# Varying a nanobody against an archaeal nascent polypeptide-associated complex protein

The target is the nascent polypeptide-associated complex protein from Thermoprotei, or possibly one domain of it. The binder is a 116-residue nanobody, and both chains are numbered sequentially, without an antibody numbering scheme.

Target sequence: MMRLNREQRRMLERMGLVFKPIEGVQEVQIKLAGKTIIIRSPEVQVLEIKGGGKIYYVTGVEEEVPGEQQPQQLEISQEDIDLVVLRTGASPEEAKRALIESGGDIAKAILSLSQRKR

Starting nanobody: EVKLVESGGGLVQPGGSLRLSCAASGSTLSFLIMGWYRQTPGKQRDLVADILSSDRTGYGDSVKGRFTISRDNTKNTVYLQMNSLKPEDTAVYYCYGITYFLDLYWGQGTQVTVSS

Predicted complex (target, then binder):
Amino acid sequence: MMRLNREQRRMLERMGLVFKPIEGVQEVQIKLAGKTIIIRSPEVQVLEIKGGGKIYYVTGVEEEVPGEQQPQQLEISQEDIDLVVLRTGASPEEAKRALIESGGDIAKAILSLSQRKR
Amino acid sequence: EVKLVESGGGLVQPGGSLRLSCAASGSTLSFLIMGWYRQTPGKQRDLVADILSSDRTGYGDSVKGRFTISRDNTKNTVYLQMNSLKPEDTAVYYCYGITYFLDLYWGQGTQVTVSS
């Protein structure tokens, strides 16, 4: 666990930054295009910014595995979701689900949802 | 060899203004916090102002409303605009910075003297 001296801790706290450990973490994954970095049994600490974001500090031995091409290249935009909602009357969640199942093909998603309704 | 280098100190009359600058040199380190403390002889250092990389600021009570801190993250530089200066603002002003690795750095200090 990273140790802060008293002066550093006071400075962070004055600025609304809270530094604390996250216990029991089994692994951390960083998923990249074409690969995944895995840190097993890491030490993890978080610096929380009051009213804001978080900074995670991860320490450990990394390993790299070839990544599957994640379906994240299946880019489902909000515009596509909105179009499916407009054409079918489905909820945004239903529209997104239909787009995922149709490989991002808007026409297939619309058709799929229209057939379900009828 | 990270060094914080202050500039802009000097002698000024009451009611006057000064602008302090502090730049990090010798490294491309990113600072989470940059700011200023000041010290008069025989006293502990007092917070003047500091600023997060997100531009959230903090000020000491005695300077609030008179001093403005700002930063240029692309130059690792922090600025302190000091307006409406009073004799009580006379001190050595120290730049400080805390990196994203939580390392603390101090500058060597620059003298500000407010005297008629």
């Amino acid at each position: 666990m990273m140790r802060l001296n008293r002066e550093q801790r006071r400075m962070l706290e004055r600025m609304g930054l809270v530094f604390k450990p996250i216990e029991g973490v089994q692994e951390v994954q960083i998923k990249l295009a074409g690969k995944t970095i895995i840190i097993r049994s890491p030490e993890v600490q978080v610096l929380e910014i009051k009213g804001g974001g978080k900074i995670y500090y991860v320490t450990g031995v990394e390993e790299e595995v070839p990544g599957e091409q994640q379906p994240q290249q299946l880019e489902i935009s909000q515009e596509d979701i909105d179009l499916v909602v407009l054409r079918t009357g489905a909820s945004p969640e239903e529209a997104k689900r239909a787009l995922i199942e149709s490989g991002g093909d808007i026409a297939k998603a619309i058709l799929s949802l229209s057939q379900r309704k009828r | 060899e990270v060094k914080l280098v202050e500039s802009g100190g000097g002698l000024v009359q009451p009611g006057g203004s000064l602008r302090l600058s502090c730049a990090a040199s010798g490294s491309t380190l990113s600072f989470l916090i940059m700011g200023w403390y000041r010290q008069t002889p025989g006293k502990q250092r007092d917070l003047v102002a500091d600023i997060l990389s997100s531009d959230r600021t903090g000020y000491g009570d005695s300077v609030k409303g008179r001093f403005t801190i700002s930063r240029d993250n692309t130059k690792n530089t922090v600025y302190l605009q000091m307006n409406s200066l009073k004799p009580e603002d006379t001190a050595v002003y120290y730049c400080y910075g805390i990196t994203y690795f939580l390392d603390l750095y101090w500058g060597q200090g620059t003298q500000v003297t407010v005297s008629s």

The site combines a target helix carrying Q8, M11, L12, R14 and M15, strand residues including F19, L47, I49, I55 and Y57, and the loop residues M2, L4 and L17. Initially, the nanobody's CDR1 meets target L17, its CDR2 and framework engage the helix, and its CDR3 reaches from helix to strands.

Every structure and binding effect described here is a computational prediction, not a measurement. Each variant is made from the running best and compared with it, and substitutions always refer to the nanobody.

## L32F, D50N and L52W

Combining L32F in CDR1 with D50N and L52W in CDR2 is predicted to be very harmful. Originally, both leucines touch target L17, L52 also meets target M15, and D50 forms a salt bridge with target R14. The variant cannot be placed reliably. Added bulk or lost charge could be responsible, but the effects cannot be separated.

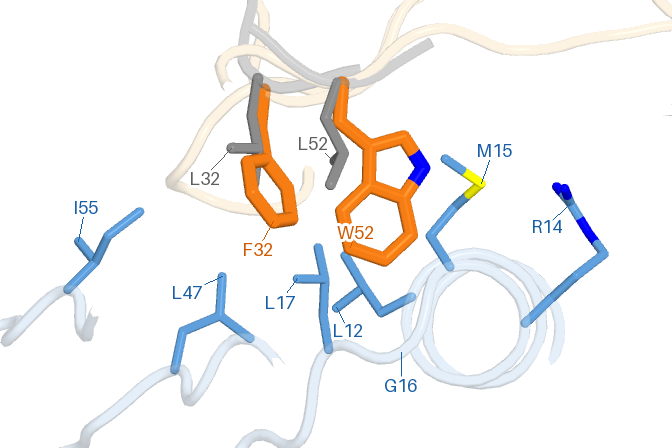
L52W and L32F, laid onto the earlier pose near target R14, M15 and L17, with old side chains gray, new ones orange and target residues blue. Here and below, any dashes link polar atoms that lie close in one sampled model; some don't hold up in repeat predictions, and the text doesn't count them.

## D50E

With D50E alone, predicted affinity decreases. Glutamate is one carbon longer but keeps the salt bridge to target R14 and the contact with M15. Elsewhere, nanobody L32 gains target I49, while nanobody Y96 loses its hydrogen bond to target R14 and nanobody L102 loses target L12. These indirect losses may explain the result, and aspartate stays.

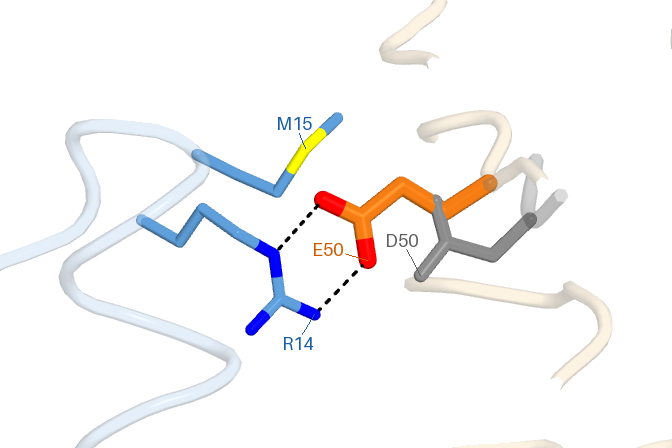
D50E with target R14 and M15.

## I33V, D50N and I51L

Together, I33V in CDR1 and D50N and I51L in CDR2 are expected to hurt. Both isoleucines only graze the target, near its M15, and the model offers no dependable pose after the change. Asparagine cannot form a salt bridge with target R14, which makes it a plausible but unproven cause.

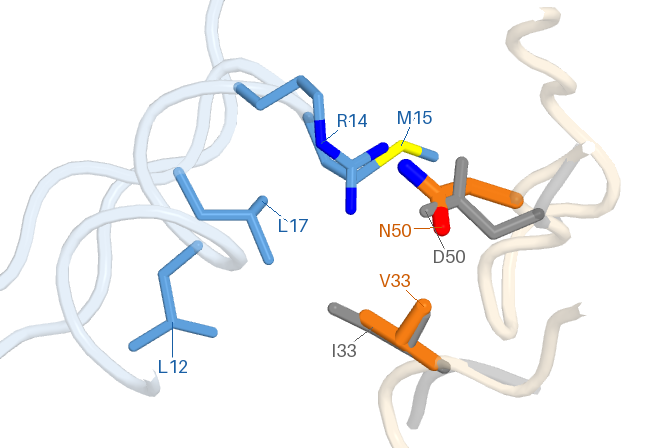
D50N and I33V, laid onto the earlier pose near target L12, R14, M15 and L17.

## L102A

The modelled interaction gets much weaker with L102A. This CDR3 leucine lies among target M2, L4, L12, F19 and Y57, and its backbone hydrogen-bonds to target Q8. With alanine, the binding arrangement becomes uncertain. A methyl group presumably leaves too much of this hydrophobic pocket empty.

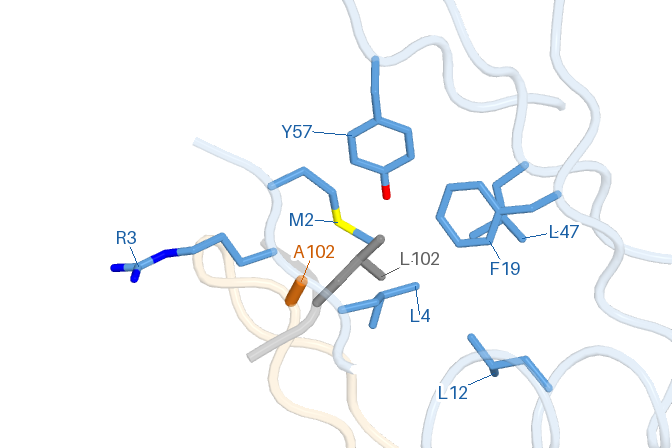
L102A with target M2, L4, L12, F19 and Y57.

## G58E, Y100L and L102I

Predicted affinity falls when G58E in CDR2 joins Y100L and L102I in CDR3. Beforehand, G58 just brushes target M15, Y100 rests on target I55 with a backbone hydrogen bond to Y57, and L102 occupies the pocket. No trustworthy pose emerges to distinguish the effects of the new charge, the lost ring and the altered branching.

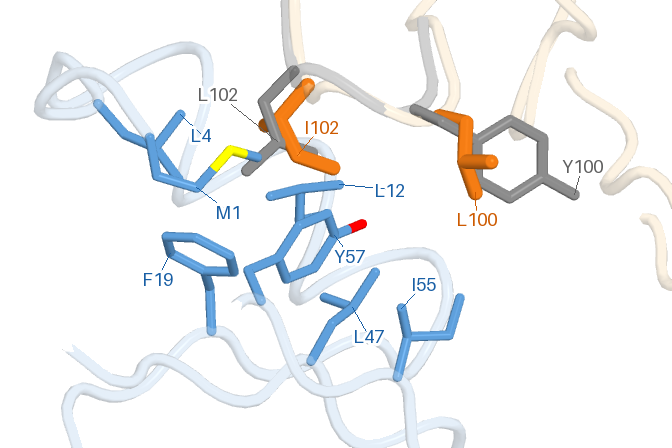
L102I and Y100L with target L4, L12, F19, I55 and Y57.

## I33M

I33M is predicted to be helpful. Isoleucine only skims target L12, M15 and L17, whereas methionine settles against target M11 and M15, probably because its longer, flexible chain can reach the helix. Nanobody L32 gains target I49, and nanobody S54 engages target K50 and G51.

Nanobody Y96 and L102 lose the same contacts as with D50E, so those losses alone cannot decide an outcome. This variant becomes the running best.

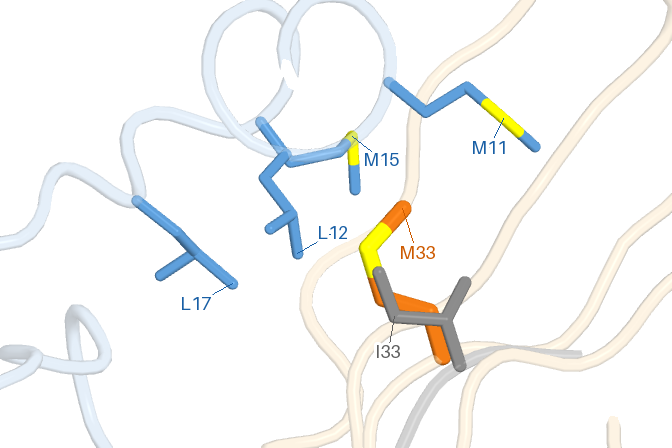
I33M with target M11, L12, M15 and L17.

## D50S, L52A and D103M

A large drop in predicted affinity follows D50S and L52A in CDR2 with D103M in CDR3. Serine removes the charge facing target R14, and alanine trims the side chain covering target M15 and L17. Nanobody D103 has only marginal contact with target Q8. The new pose is unresolved, so the CDR2 changes are merely the likelier causes.

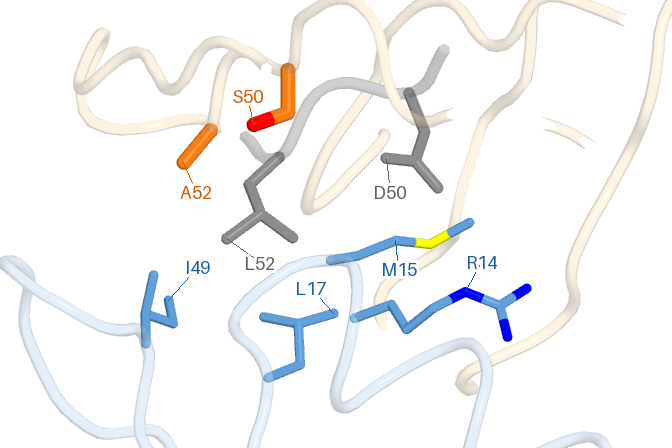
L52A and D50S with target R14, M15, L17 and I49.

## D50E, I98M and Y100F

The modelled interaction gets stronger with D50E plus the CDR3 substitutions I98M and Y100F. Nanobody E50 retains the salt bridge, and F100 preserves tyrosine's contacts with target I55 and Y57. Where I98 touches only target M11, M98 also reaches Q8 and L12.

Nanobody R56 gains a hydrogen bond to the backbone of target M15 and nanobody L102 recovers target L12, while the recent L32 and S54 gains disappear. Methionine's reach is an appealing explanation, but this variant does not isolate it. All three substitutions join I33M in the running best.

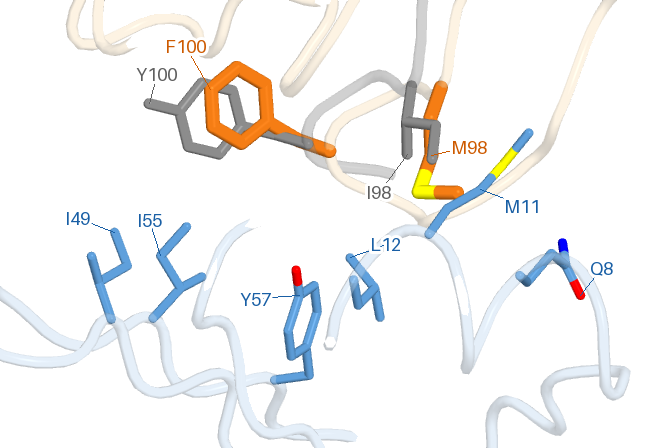
I98M and Y100F with target Q8, M11, L12, I55 and Y57.

## L102V

Shortening the pocket residue with L102V is expected to hurt. Valine keeps target L4 and the backbone hydrogen bond to Q8, which it now also lies against, but loses L12 and F19. Nanobody F101 picks up target M2. Like alanine, valine seems too small to fill the space.

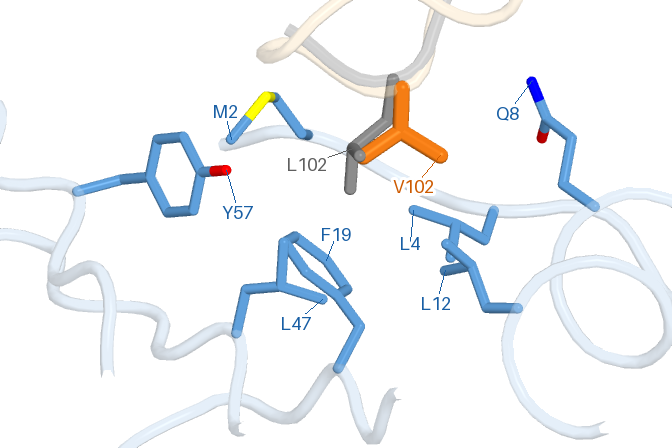
L102V with target L4, Q8, L12 and F19.

## F100W

F100W is predicted to be harmless but no improvement. Tryptophan rests on target I55 as phenylalanine does, and the hydrogen bond to target Y57 persists because it uses the nanobody's backbone. The larger ring finds no new partner, and phenylalanine stays.

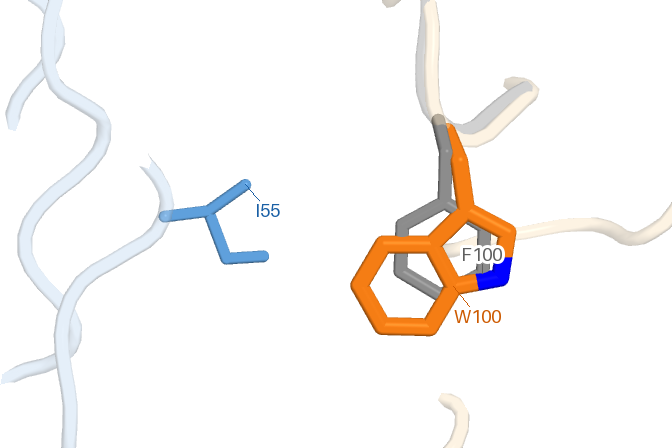
F100W with target I55.

## M98I

Reverting with M98I decreases predicted affinity. Isoleucine touches target M11 and L12 but misses Q8. Nanobody R56 trades its hydrogen bond to target M15 for contact with K50, nanobody L102 loses target L12, and nanobody L32 gains target I49. This reversal isolates a benefit of M98, plausibly its longer reach along the helix, so methionine is retained.

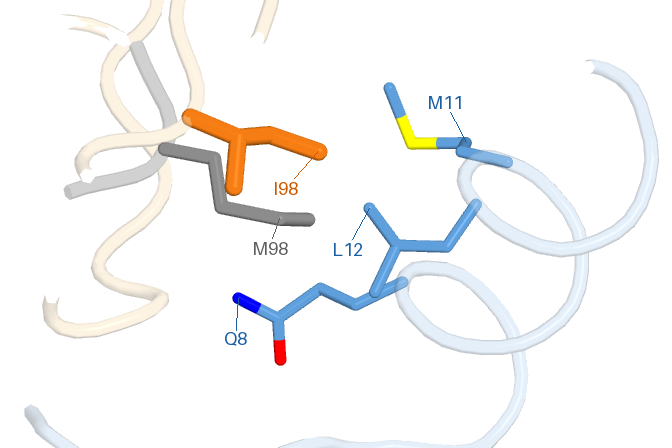
M98I with target Q8, M11 and L12.

## L52Y

L52Y in CDR2 is expected to hurt badly. Leucine covers target M15 and L17, but tyrosine meets I49 instead, and the whole pose shifts. Despite new contacts elsewhere, nanobody M33 loses target M11, and the framework residues Y37 and L47 let go of target R14. The ring appears too bulky for the original arrangement.

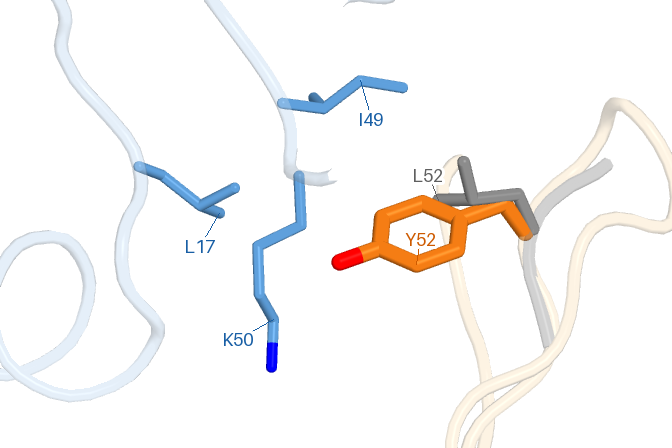
L52Y with target L17, I49 and K50, the old binder laid onto the new pose.

## L32P

The modelled interaction weakens sharply with L32P. In the running best, this CDR1 leucine touches target L17 and L47, whereas proline makes no lasting contact. Proline is shorter and restricts the backbone, so it may both remove hydrophobic coverage and distort the loop.

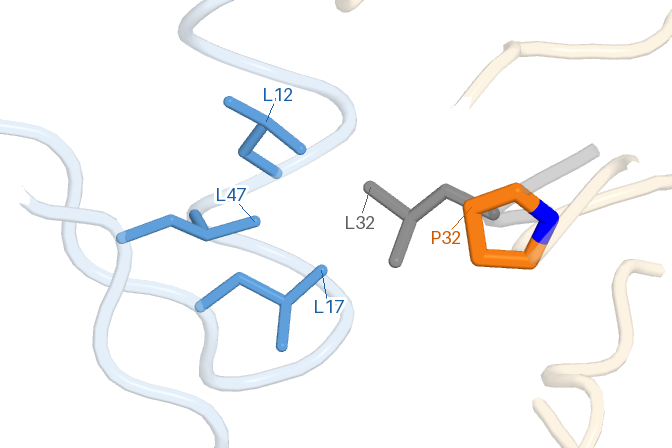
L32P with target L12, L17 and L47.

## L32Y

L32Y is also predicted to be harmful, though less so. Tyrosine keeps target L17 and L47 and adds I55, while nanobody R56 comes against target M15. The contacts do not explain the decline, which shows that touching more residues need not improve a design. Leucine stays.

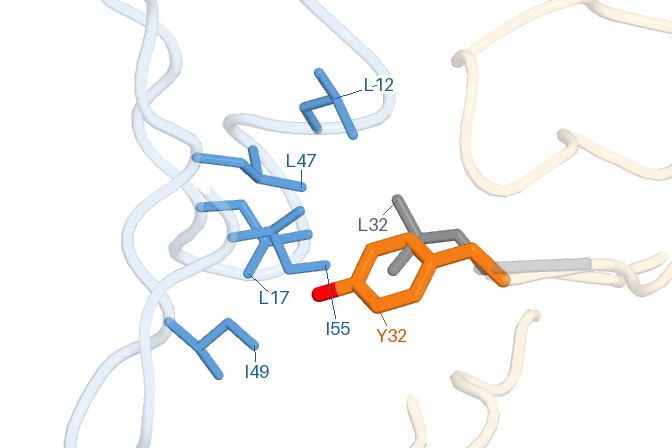
L32Y with target L17, L47 and I55.

## E50D, G58N and F100Y

Predicted affinity is essentially unchanged by E50D, G58N and F100Y together. Nanobody D50 keeps the salt bridge to target R14, N58 makes fuller contact with target M15 than glycine does, and Y100 retains target I55 and Y57. Either acid and either ring seem workable here, although opposing effects could cancel. None is carried forward.

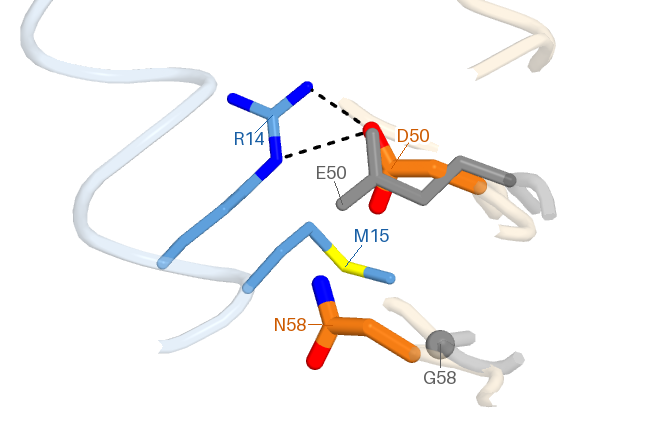
E50D and G58N with target R14 and M15.

## L102F

Predicted affinity increases with L102F. Phenylalanine keeps leucine's contacts with target L4, L12 and F19 and the backbone hydrogen bond to Q8, while adding M2, L47 and Y57. Neighboring nanobody F101 also gains target M2 and Y57.

Fuller occupation of the pocket apparently outweighs the contacts that nanobody R56, M98 and L104 lose with target M15, L12 and Q8, respectively. This fits the poorer results with alanine and valine, and L102F enters the running best.

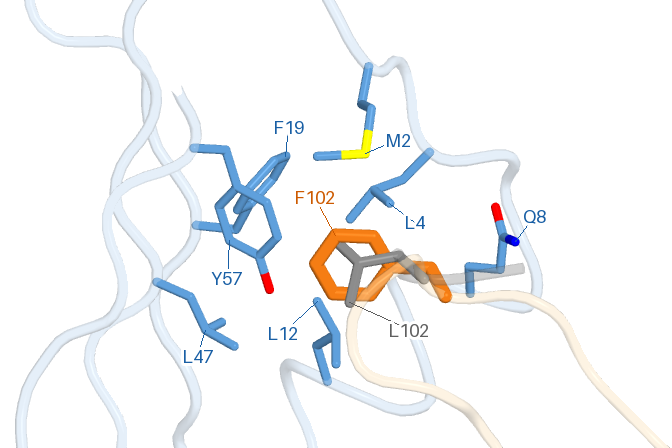
L102F with target M2, L4, L12, F19, L47 and Y57.

## S54E, F100M and F102T

S54E in CDR2, with F100M and F102T in CDR3, makes the modelled interaction far weaker. Nanobody S54 hydrogen-bonds to the backbone of target K50, but E54 finds no stable partner. M100 loses target I55, and small, polar T102 retains only target L4 in the pocket.

Both CDR3 backbone hydrogen bonds survive and nanobody R56 adds others, suggesting that such bonds cannot replace hydrophobic packing here. The blame cannot be assigned to one substitution.

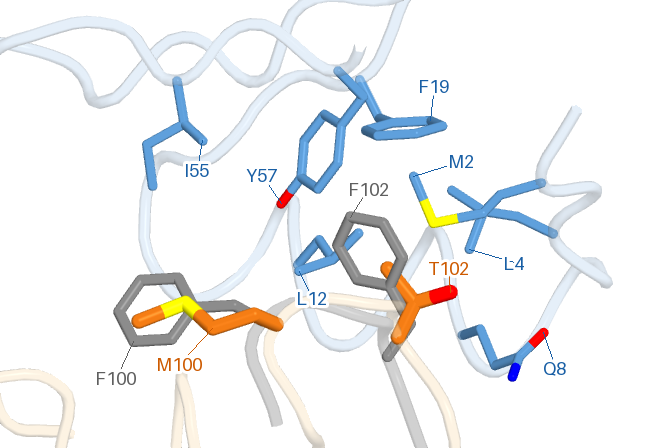
F102T and F100M with target L4, L12, F19, I55 and Y57.

## E50S

On its own, E50S is predicted to be strongly harmful. Serine still touches target M15 but loses the salt bridge to R14, and nanobody Y37 loses its hydrogen bond to that arginine too. Packing gains by nanobody Y37, S54 and M98 do not compensate. The negative charge likely matters, since every variant lacking it fares worse.

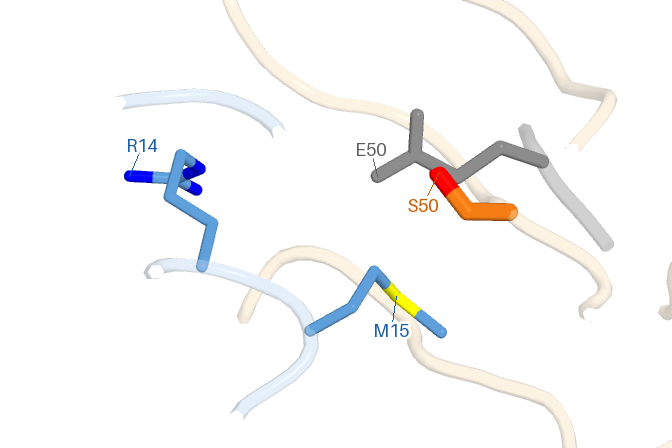
E50S with target R14 and M15.

## G58M

With G58M in CDR2, predicted affinity goes down. Glycine scarcely reaches target M15, whereas methionine lies against both R14 and M15, and nanobody L104 gains target E7. These added contacts offer no explanation for the decrease, and glycine stays.

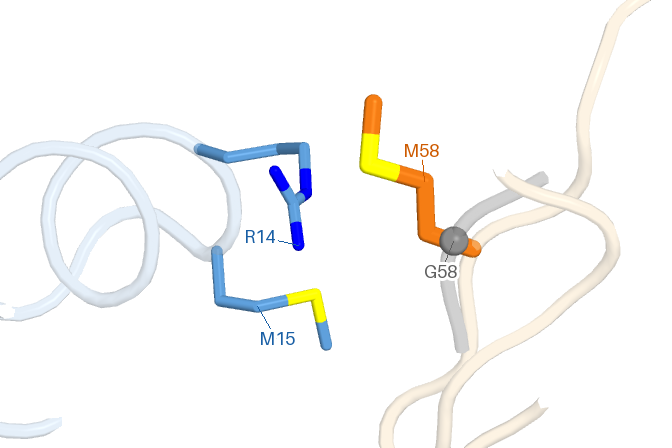
G58M with target R14 and M15.

## The resulting design

The best design overall carries I33M, D50E, I98M, Y100F and L102F. Its predicted binding is far stronger than the starting nanobody's, and its interface is modelled with confidence.

Final nanobody: EVKLVESGGGLVQPGGSLRLSCAASGSTLSFLMMGWYRQTPGKQRDLVAEILSSDRTGYGDSVKGRFTISRDNTKNTVYLQMNSLKPEDTAVYYCYGMTFFFDLYWGQGTQVTVSS

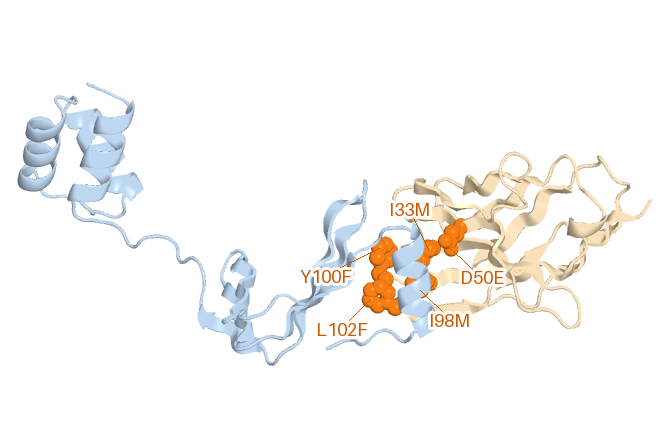
The final complex, with the target pale blue, the nanobody pale orange and side chains that differ from the start as orange spheres.

## What this target wants from a binder

The predictions favor a large hydrophobic side chain at nanobody position 102, with phenylalanine best among those tried in the pocket lined by target M2, L4, L12, F19, L47 and Y57. They also favor an acid at nanobody position 50 facing target R14, with no consistent advantage for glutamate over aspartate.

Flexible methionines at nanobody positions 33 and 98 suit the helix around target M11. Leucines at nanobody positions 32 and 52 suit the surface around target L17, and position 100 accepts phenylalanine, tyrosine or tryptophan against target I55.

The models argue against shrinking nanobody residue 102, neutralizing 50, placing tyrosine at 32 or 52, or introducing proline at 32 or methionine at 58. Added bulk is predicted to pay off only at particular positions, so a new contact is not enough reason to keep a substitution.